# Designing a nanobody against a chemoreceptor zinc-binding domain

An aspartate offers its negative charge from a helical surface, close to a glycine, an isoleucine and several small polar side chains. This surface belongs to the target, a chemoreceptor zinc-binding domain-containing protein from Sulfuricurvum. All structures and outcomes here come from prediction, and no affinity has been measured.

Target sequence: MNDIIRDAHSRFTEISRLLQAEAGGEQSYFVHLSEATQNAYVVMNEGMCENTTVCHECAAHRDFLQSMIGIVEDLASGAPLSAAYQTALESYRRKVGEILTKIEGAIASM

Starting nanobody: QVQLQESGGGLVQPGGSLRLSCAASGTISSNPYSGWYRQAPGKERELVASILEEDIAIYAESVEGRFTISRDNVKNTLYLQMNSLKPEDTAMYYCRDYIPDSWGQGTQVTVSS

Predicted starting complex, target first:
Amino acid sequence: MNDIIRDAHSRFTEISRLLQAEAGGEQSYFVHLSEATQNAYVVMNEGMCENTTVCHECAAHRDFLQSMIGIVEDLASGAPLSAAYQTALESYRRKVGEILTKIEGAIASM
Amino acid sequence: QVQLQESGGGLVQPGGSLRLSCAASGTISSNPYSGWYRQAPGKERELVASILEEDIAIYAESVEGRFTISRDNVKNTLYLQMNSLKPEDTAMYYCRDYIPDSWGQGTQVTVSS
Repeated sequence: MNDIIRDAHSRFTEISRLLQAEAGGEQSYFVHLSEATQNAYVVMNEGMCENTTVCHECAAHRDFLQSMIGIVEDLASGAPLSAAYQTALESYRRKVGEILTKIEGAIASM
Repeated sequence: QVQLQESGGGLVQPGGSLRLSCAASGTISSNPYSGWYRQAPGKERELVASILEEDIAIYAESVEGRFTISRDNVKNTLYLQMNSLKPEDTAMYYCRDYIPDSWGQGTQVTVSS
């Protein structure tokens, strides 16, 4: 349990760092973000959601990450950074902040 | 494995409407689909619409205001309502599951006067 929560914190902290650094249009940036997103999905789906069971917020966070996997993989594969993708990345930044707030609250209660 | 099947494509006049469906089946532990893509002849496949969360979707600029993406989680079905269709919307339309990364077979939409 505690190892899962700490792992999730590390994963989302890395995503937060990547999202706050402005994308320079480099494909390597989106490849890193894609890997981080996939890793965070696994920790959420197999660790956090399984241990908190049928949590509305957990399922919503997992579904959001699944959509982000696709969005970021498109960019990592060379899709142009259109306005739609920029909107998705801004939504991702906000969502990661929400997720980190909840994880940090859980850590404080340990 | 998740299996995806698109339907609802066809031939329609400009200004017409179509509703595409993407049914997901197989062994699933979460929502297996995220969005609709299209590929016109000689062009790269492009994102048309994606659901980010219950109340937030994104759309390609060329379809915003005309297309609506939605999902029925009970039926494991993703929809694309396409209104005010234009000839440039002519393409093969695909739904995509990101985990595992897979595509449906596609459904052809042809908008011709």

Numbering runs sequentially along each chain and follows no antibody scheme. The nanobody starts with Arg96 in CDR3 forming a salt bridge to target Asp74, which also hydrogen-bonds to its framework Tyr37. Its CDR2 places Leu52 against target Phe64, Met68 and Ala88, and pairs Glu53 with target Lys95. Each mutant is built on the running best, initially this design, and compared with it.

## S30N/N31L/S34A

Q: In CDR1, Ser30 grazes target Arg62, Asn31 makes a backbone hydrogen bond to target Gln66, and Ser34 rests on target Ser67. What does S30N/N31L/S34A do?

A: It is predicted to be about neutral and is not kept. None of the new residues holds a steady contact, which suggests that the original ones contribute little.

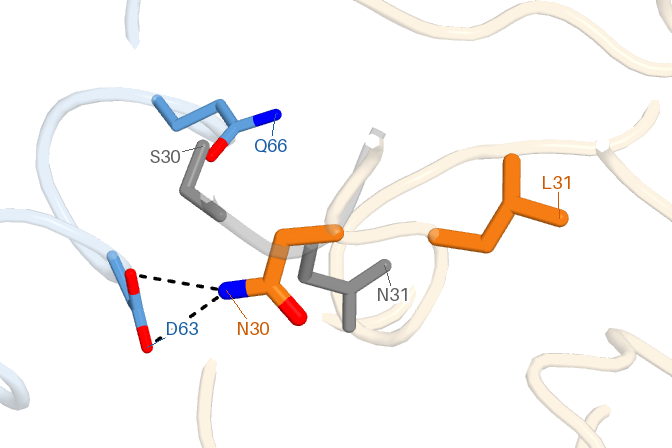
N31L and S30N near target Asp63 and Gln66, with the old binder overlaid on the new pose, old side chains gray, new ones orange and target residues blue. Dashes in these pictures mark polar contacts in a single prediction; only those that persist from model to model count as bonds in the text.

## S29F/R96S/Y98K

Q: Ser29 in CDR1 has no stable partner, while in CDR3 Arg96 pairs with target Asp74 and Tyr98 covers target Gly70. How does S29F/R96S/Y98K fare?

A: Predicted binding is much weaker. The new side chains find no lasting contacts, and binder Leu52 leaves target Met68. Serine cannot replace the salt bridge, and lysine probably covers the exposed backbone at a glycine less well than a flat ring does.

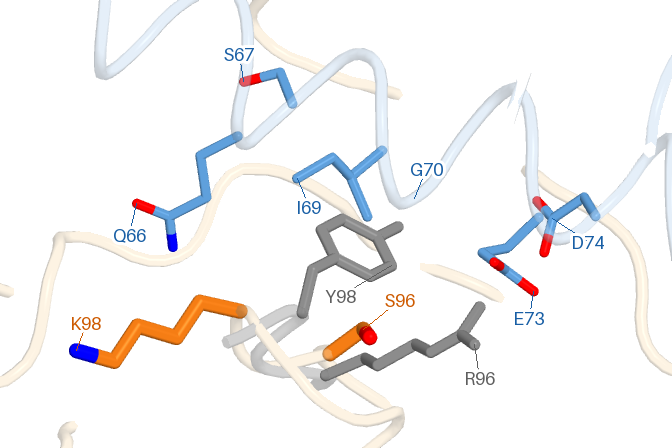
Y98K and R96S beside target Gly70, Glu73 and Asp74.

## Y59N/R96L/D97E

Q: Besides Arg96, Y59N/R96L/D97E replaces Tyr59 in CDR2, which brushes target Ala84, and Asp97 in CDR3, which brushes target Gln66. What follows?

A: The mutant is far less likely to bind, by the model, and cannot be placed reliably. Leucine has no charge to offer target Asp74, a plausible cause, although the other substitutions may contribute.

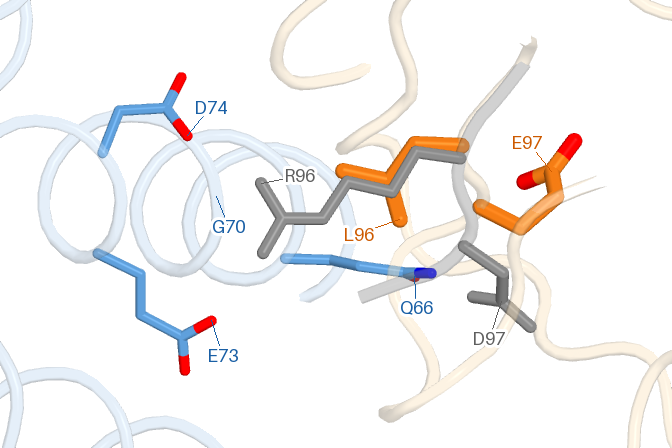
R96L and D97E laid onto the earlier pose, near target Gln66, Gly70 and Asp74.

## N31E/Y59R/Y98H

Q: N31E/Y59R/Y98H alters the binder residues that meet target Gln66, Ala84 and Gly70, respectively. Does it help?

A: It is predicted to impair binding severely, leaving the pose uncertain. Histidine offers less surface than tyrosine, and Glu31 might be repelled by target Asp63, but both ideas are conjecture.

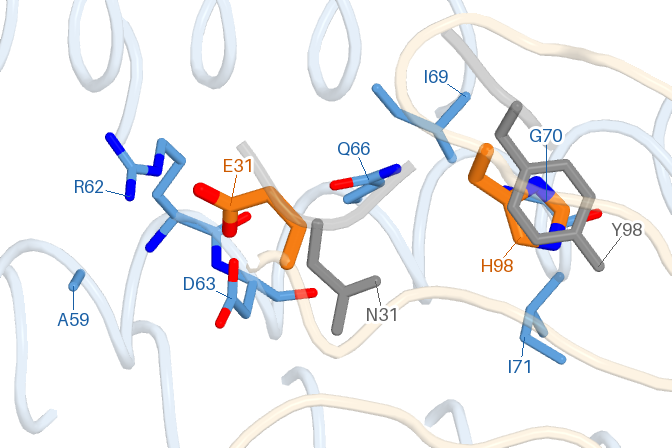
Y98H and N31E laid onto the earlier pose, near target Asp63, Gln66 and Gly70.

## Y33K/I51L/Y59W

Q: Tyr33 in CDR1 and Tyr59 lightly touch target Gln66 and Ala84, respectively, and Ile51 in CDR2 hydrogen-bonds through its backbone to target Ser67. What comes of Y33K/I51L/Y59W?

A: The mutant is inferior by the score. Lys33 has no regular partner, Leu51 keeps the backbone bond, Trp59 still only grazes target Ala84, and binder Ile58 gains target Ala88. These small shifts do not explain the decline.

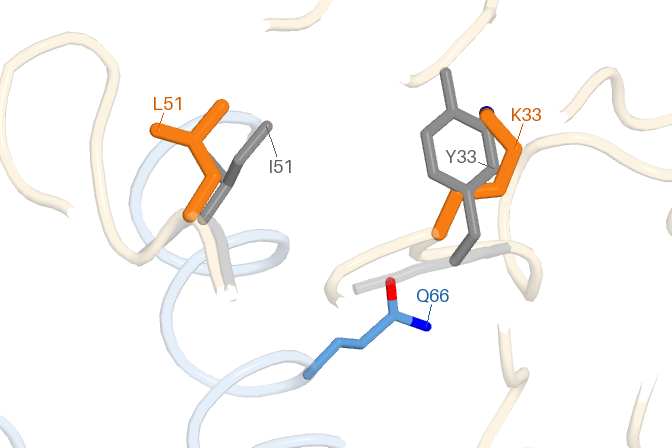
I51L and Y33K, shown with target Gln66.

## S50N/I58V/Y59H

Q: Within CDR2, Ser50 skims target Ile71, Ile58 leans on target Thr87, and Tyr59 skims target Ala84. What is the effect of S50N/I58V/Y59H?

A: It is predicted to be strongly deleterious, and no dependable pose emerges. Valine may be too short for this helix, or asparagine too bulky beside target Ile71.

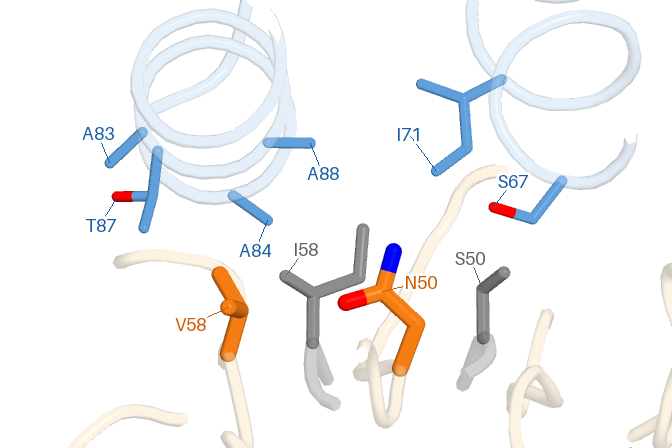
I58V and S50N near target Ile71, Ala84, Thr87 and Ala88.

## Y98R/I99F/D101Y

Q: In CDR3, Tyr98 covers target Gly70, Ile99 nestles against target Tyr41, Gln66 and Ile69, and Asp101 is unengaged. How does Y98R/I99F/D101Y compare?

A: Predicted binding is weaker, despite new contacts. Arg98 pairs with target Asp63 and hydrogen-bonds to target Ser67, Phe99 meets target Gln66 and Ile69, and Tyr101 reaches target Gly70 and Glu73. Binder Leu52 loses target Met68. The added polar bonds may not repay the cost of shedding water and giving up the ring at 98.

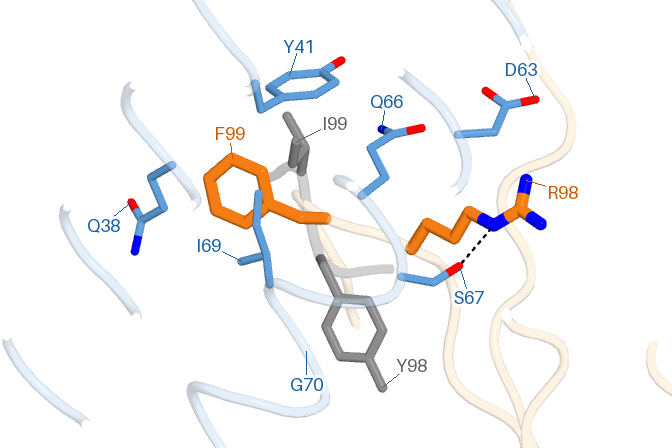
I99F and Y98R among target Asp63, Gln66, Ser67, Ile69 and Gly70.

## P32K/D55G/I56L

Q: Pro32 in CDR1 and Asp55 and Ile56 in CDR2 have no steady hold on the target. Can P32K/D55G/I56L make a difference?

A: It is predicted to improve binding and becomes the running best. Lys32 and Gly55 remain unengaged, and Leu56 just reaches target Ser91. Binder Leu52, however, gains a backbone hydrogen bond to target Ser67 and contact with target Ile71. The benefit is probably indirect, perhaps because exchanging a proline and introducing a glycine lets the loops settle differently.

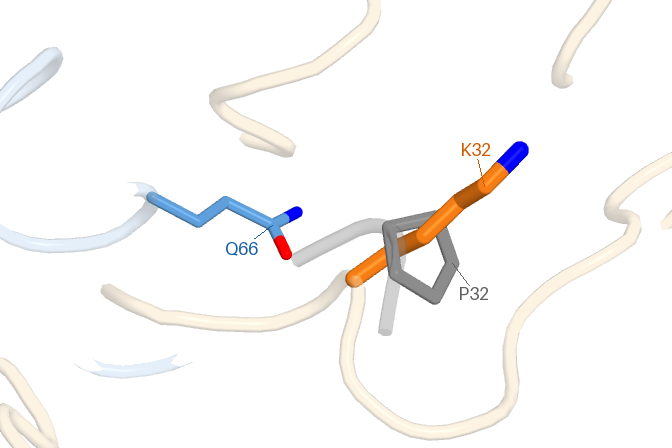
P32K, shown with target Gln66.

## N31R/S50N/R96G

Q: Binder Asn31 now grazes target Asp63 and Gln66, Ser50 skims target Ile71, and Arg96 still pairs with target Asp74. What happens with N31R/S50N/R96G?

A: The mutant is markedly inferior by the score. Arg31 hydrogen-bonds to target Tyr41, and Asn50 brushes target Ser67 and Ile71. Gly96 makes no lasting contact, and binder Tyr37 also lets go of target Asp74. New bonds elsewhere apparently cannot compensate for abandoning that aspartate.

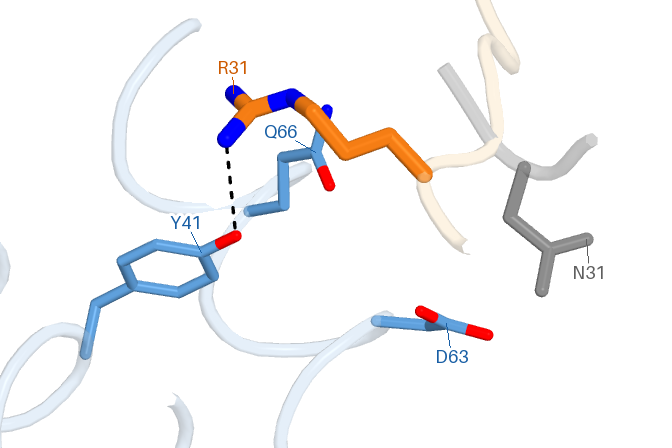
N31R beside target Tyr41, Asp63 and Gln66.

## Y33G/A57L/I58L

Q: Tyr33 in CDR1 and Ala57 in CDR2 currently lack stable partners, while Ile58 sits on target Ala84 and Thr87. What does Y33G/A57L/I58L bring?

A: Predicted binding is stronger, so this mutant is the new running best. The pose shifts: Leu58 extends to target Ala88, Gly33 skims target Ser67, and Leu57 stays unengaged. Binder Glu53 gains target Asp63 and a hydrogen bond to target Ser67, and binder Glu54 pairs with target Lys95, while binder Leu52 gives up target Ser67, Met68 and Ala88. Removing the ring and moving the branch at 58 may together permit a better fit.

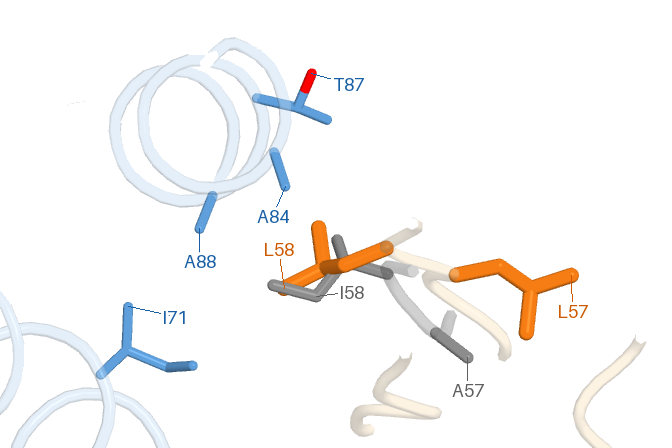
I58L and A57L near target Ile71, Ala84, Thr87 and Ala88.

## L56F/I99F/D101E

Q: Binder Leu56 lightly touches target Phe64, Thr87 and Ser91, Ile99 now lies against target Asp63 and Gln66, and Asp101 is free. Is L56F/I99F/D101E beneficial?

A: Predicted binding is essentially unchanged, and the running best stands. Phe56 presses more firmly on the same residues, Phe99 meets target Tyr41, Gln66 and Ile69, and Glu101 stays free. Binder Leu52 regains target Ser67 and Met68, but the recently gained contacts of Glu53 and Glu54 disappear. Gains and losses seem to cancel.

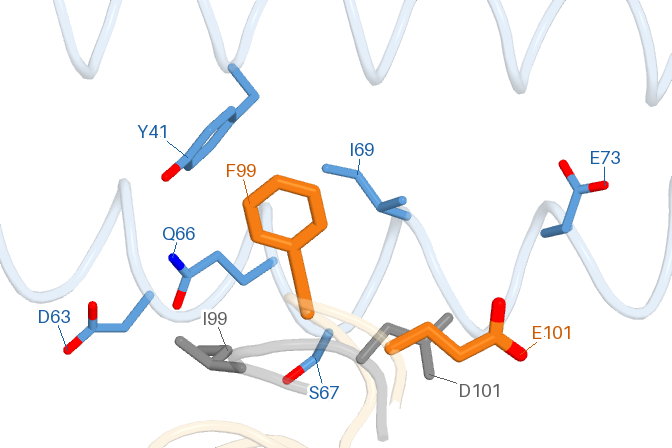
I99F and D101E near target Tyr41, Gln66, Ile69 and Glu73.

## G33Y/L56I/L58I

Q: Binder Gly33 skims target Ser67, Leu56 brushes target Phe64, Thr87 and Ser91, and Leu58 covers target Ala84, Thr87 and Ala88. What if G33Y/L56I/L58I restores their starting identities?

A: This is predicted to impair binding greatly. Tyr33 lies against target Asp63 and Ser67, Ile56 meets target Ser91, and Ile58 loses target Ala88. Binder Glu53 leaves target Asp63 and Ser67 and takes over target Lys95 from Glu54. The returning ring may obstruct the shifted pose, though its effect cannot be separated from that of the isoleucines.

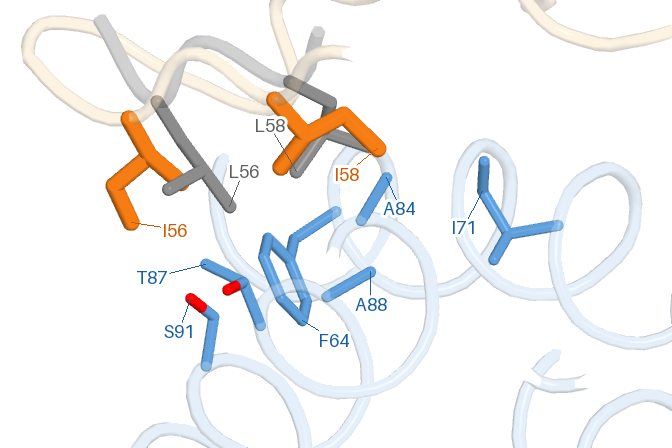
L58I and L56I near target Phe64, Ala84, Thr87, Ala88 and Ser91.

## E54T/Y98I/I99R

Q: Binder Glu54 pairs with target Lys95, Tyr98 spans target Ser67, Gly70 and Ile71, and Ile99 contacts target Asp63 and Gln66. How does E54T/Y98I/I99R perform?

A: By the model, it is much less likely to bind. The pose moves, putting Thr54 on target Phe64, Ile98 on target Gln66, Ile69 and Gly70, and Arg99 on target Tyr41 and Gln66. Binder Lys32 and Arg96 gain salt bridges to target Asp63 and Glu73, respectively. These probably fail to offset losing both the tyrosine's coverage and the pairing with target Lys95.

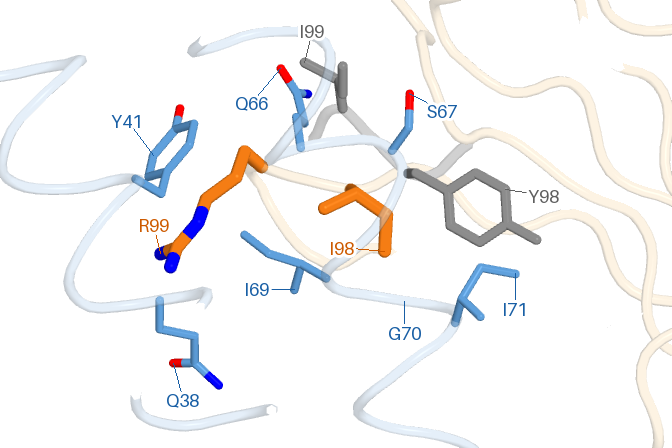
Y98I and I99R near target Tyr41, Gln66, Ile69 and Gly70.

## G33Y/E54T/L58Y

Q: G33Y/E54T/L58Y replaces the binder's glycine beside target Ser67, its glutamate at target Lys95, and its leucine over target Ala84, Thr87 and Ala88. What results?

A: Predicted binding is far weaker, with no trustworthy placement. The tyrosines may crowd the helices, and threonine cannot supply a negative charge.

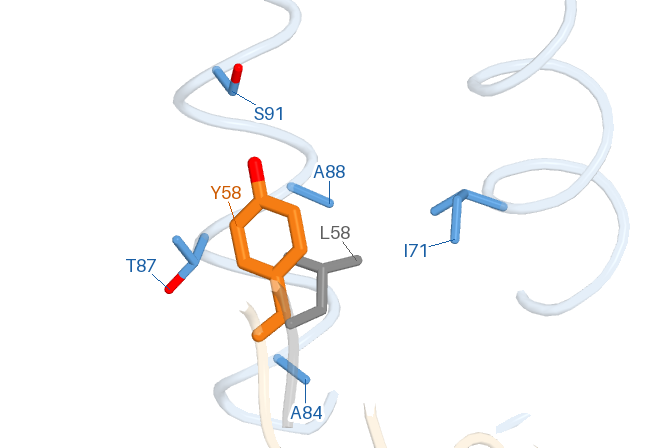
L58Y near target Ile71, Ala84, Thr87 and Ala88.

## G33N/R96N/Y98D

Q: Binder Gly33 lies near target Ser67, Arg96 contacts target Gly70 and Asp74, and Tyr98 spans target Ser67, Gly70 and Ile71. What does G33N/R96N/Y98D do?

A: The mutant is predicted to be highly deleterious, and its position is unresolved. Exchanging a positive charge and a ring for a neutral amide and an acid likely suits the surroundings of target Asp74 poorly.

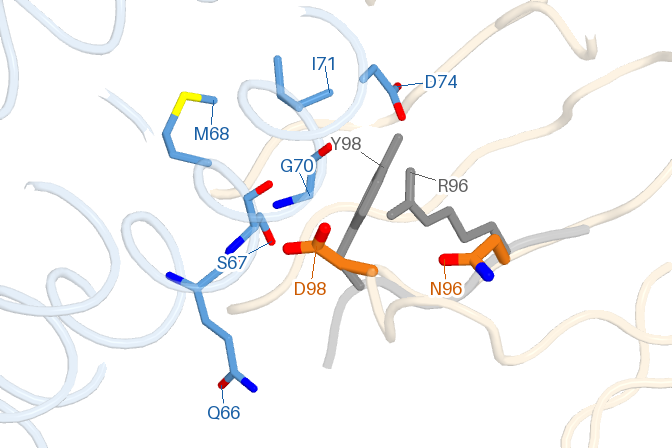
Y98D and R96N laid onto the earlier pose, near target Ser67, Gly70, Ile71 and Asp74.

## L58Q/Y98W/I99L

Q: Binder Leu58 covers target Ala84, Thr87 and Ala88, while Tyr98 and Ile99 lie along the target helix from Asp63 to Ile71. How does L58Q/Y98W/I99L fare?

A: It is far inferior by the score and yields no convincing pose. Glutamine brings a polar group to a largely nonpolar patch, and tryptophan may be too large, but neither is tested alone.

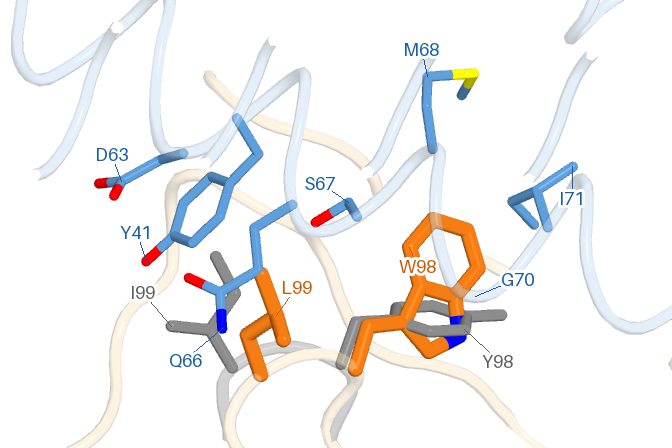
Y98W and I99L laid onto the earlier pose, near target Asp63, Gln66, Ser67, Gly70 and Ile71.

## What the target asks of a binder

The best design carries P32K/Y33G/D55G/I56L/A57L/I58L. It is predicted to bind better than the start, and its interface is modelled with confidence.

Final nanobody: QVQLQESGGGLVQPGGSLRLSCAASGTISSNKGSGWYRQAPGKERELVASILEEGLLLYAESVEGRFTISRDNVKNTLYLQMNSLKPEDTAMYYCRDYIPDSWGQGTQVTVSS

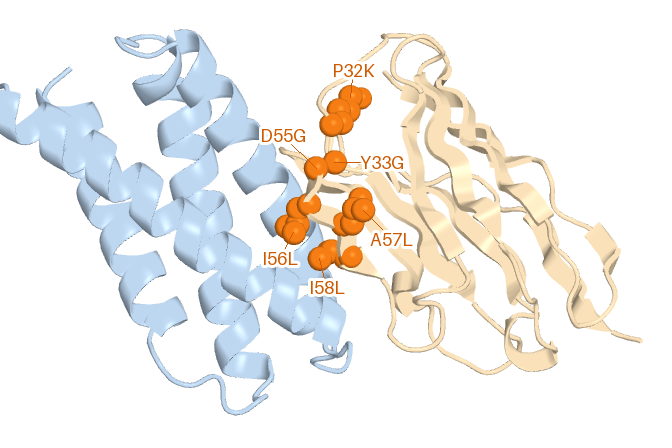
The final complex, with the target pale blue, the binder pale orange and side chains that differ from the start as orange spheres.

The predictions favor a long, positive side chain facing target Asp74, supplied by binder Arg96 with support from Tyr37, and a tyrosine at binder position 98 lying across target Ser67, Gly70 and Ile71. Every mutant replacing Arg96 or Tyr98 has weaker predicted binding, although each also carries other substitutions.

Elsewhere, they favor leucine at binder position 58 over target Ala84, Thr87 and Ala88, together with glycine at 33, while framework Leu47 rests on target Tyr85. Binder Glu53 and Glu54 provide polar partners for target Ser67 and Lys95, though one neutral mutant trades these bonds for nonpolar contact. That mutant also shows that phenylalanine can be tolerated at binder positions 56 and 99.

The predictions argue against leaving target Asp74 unpaired, enlarging binder Gly33 or Ser50, and putting a shorter, polar or aromatic residue at 58. Replacing binder Tyr59 also accompanies poorer results, for reasons its slight contact does not reveal. Extra hydrogen bonds and salt bridges do not appear to make up for losing the central contacts.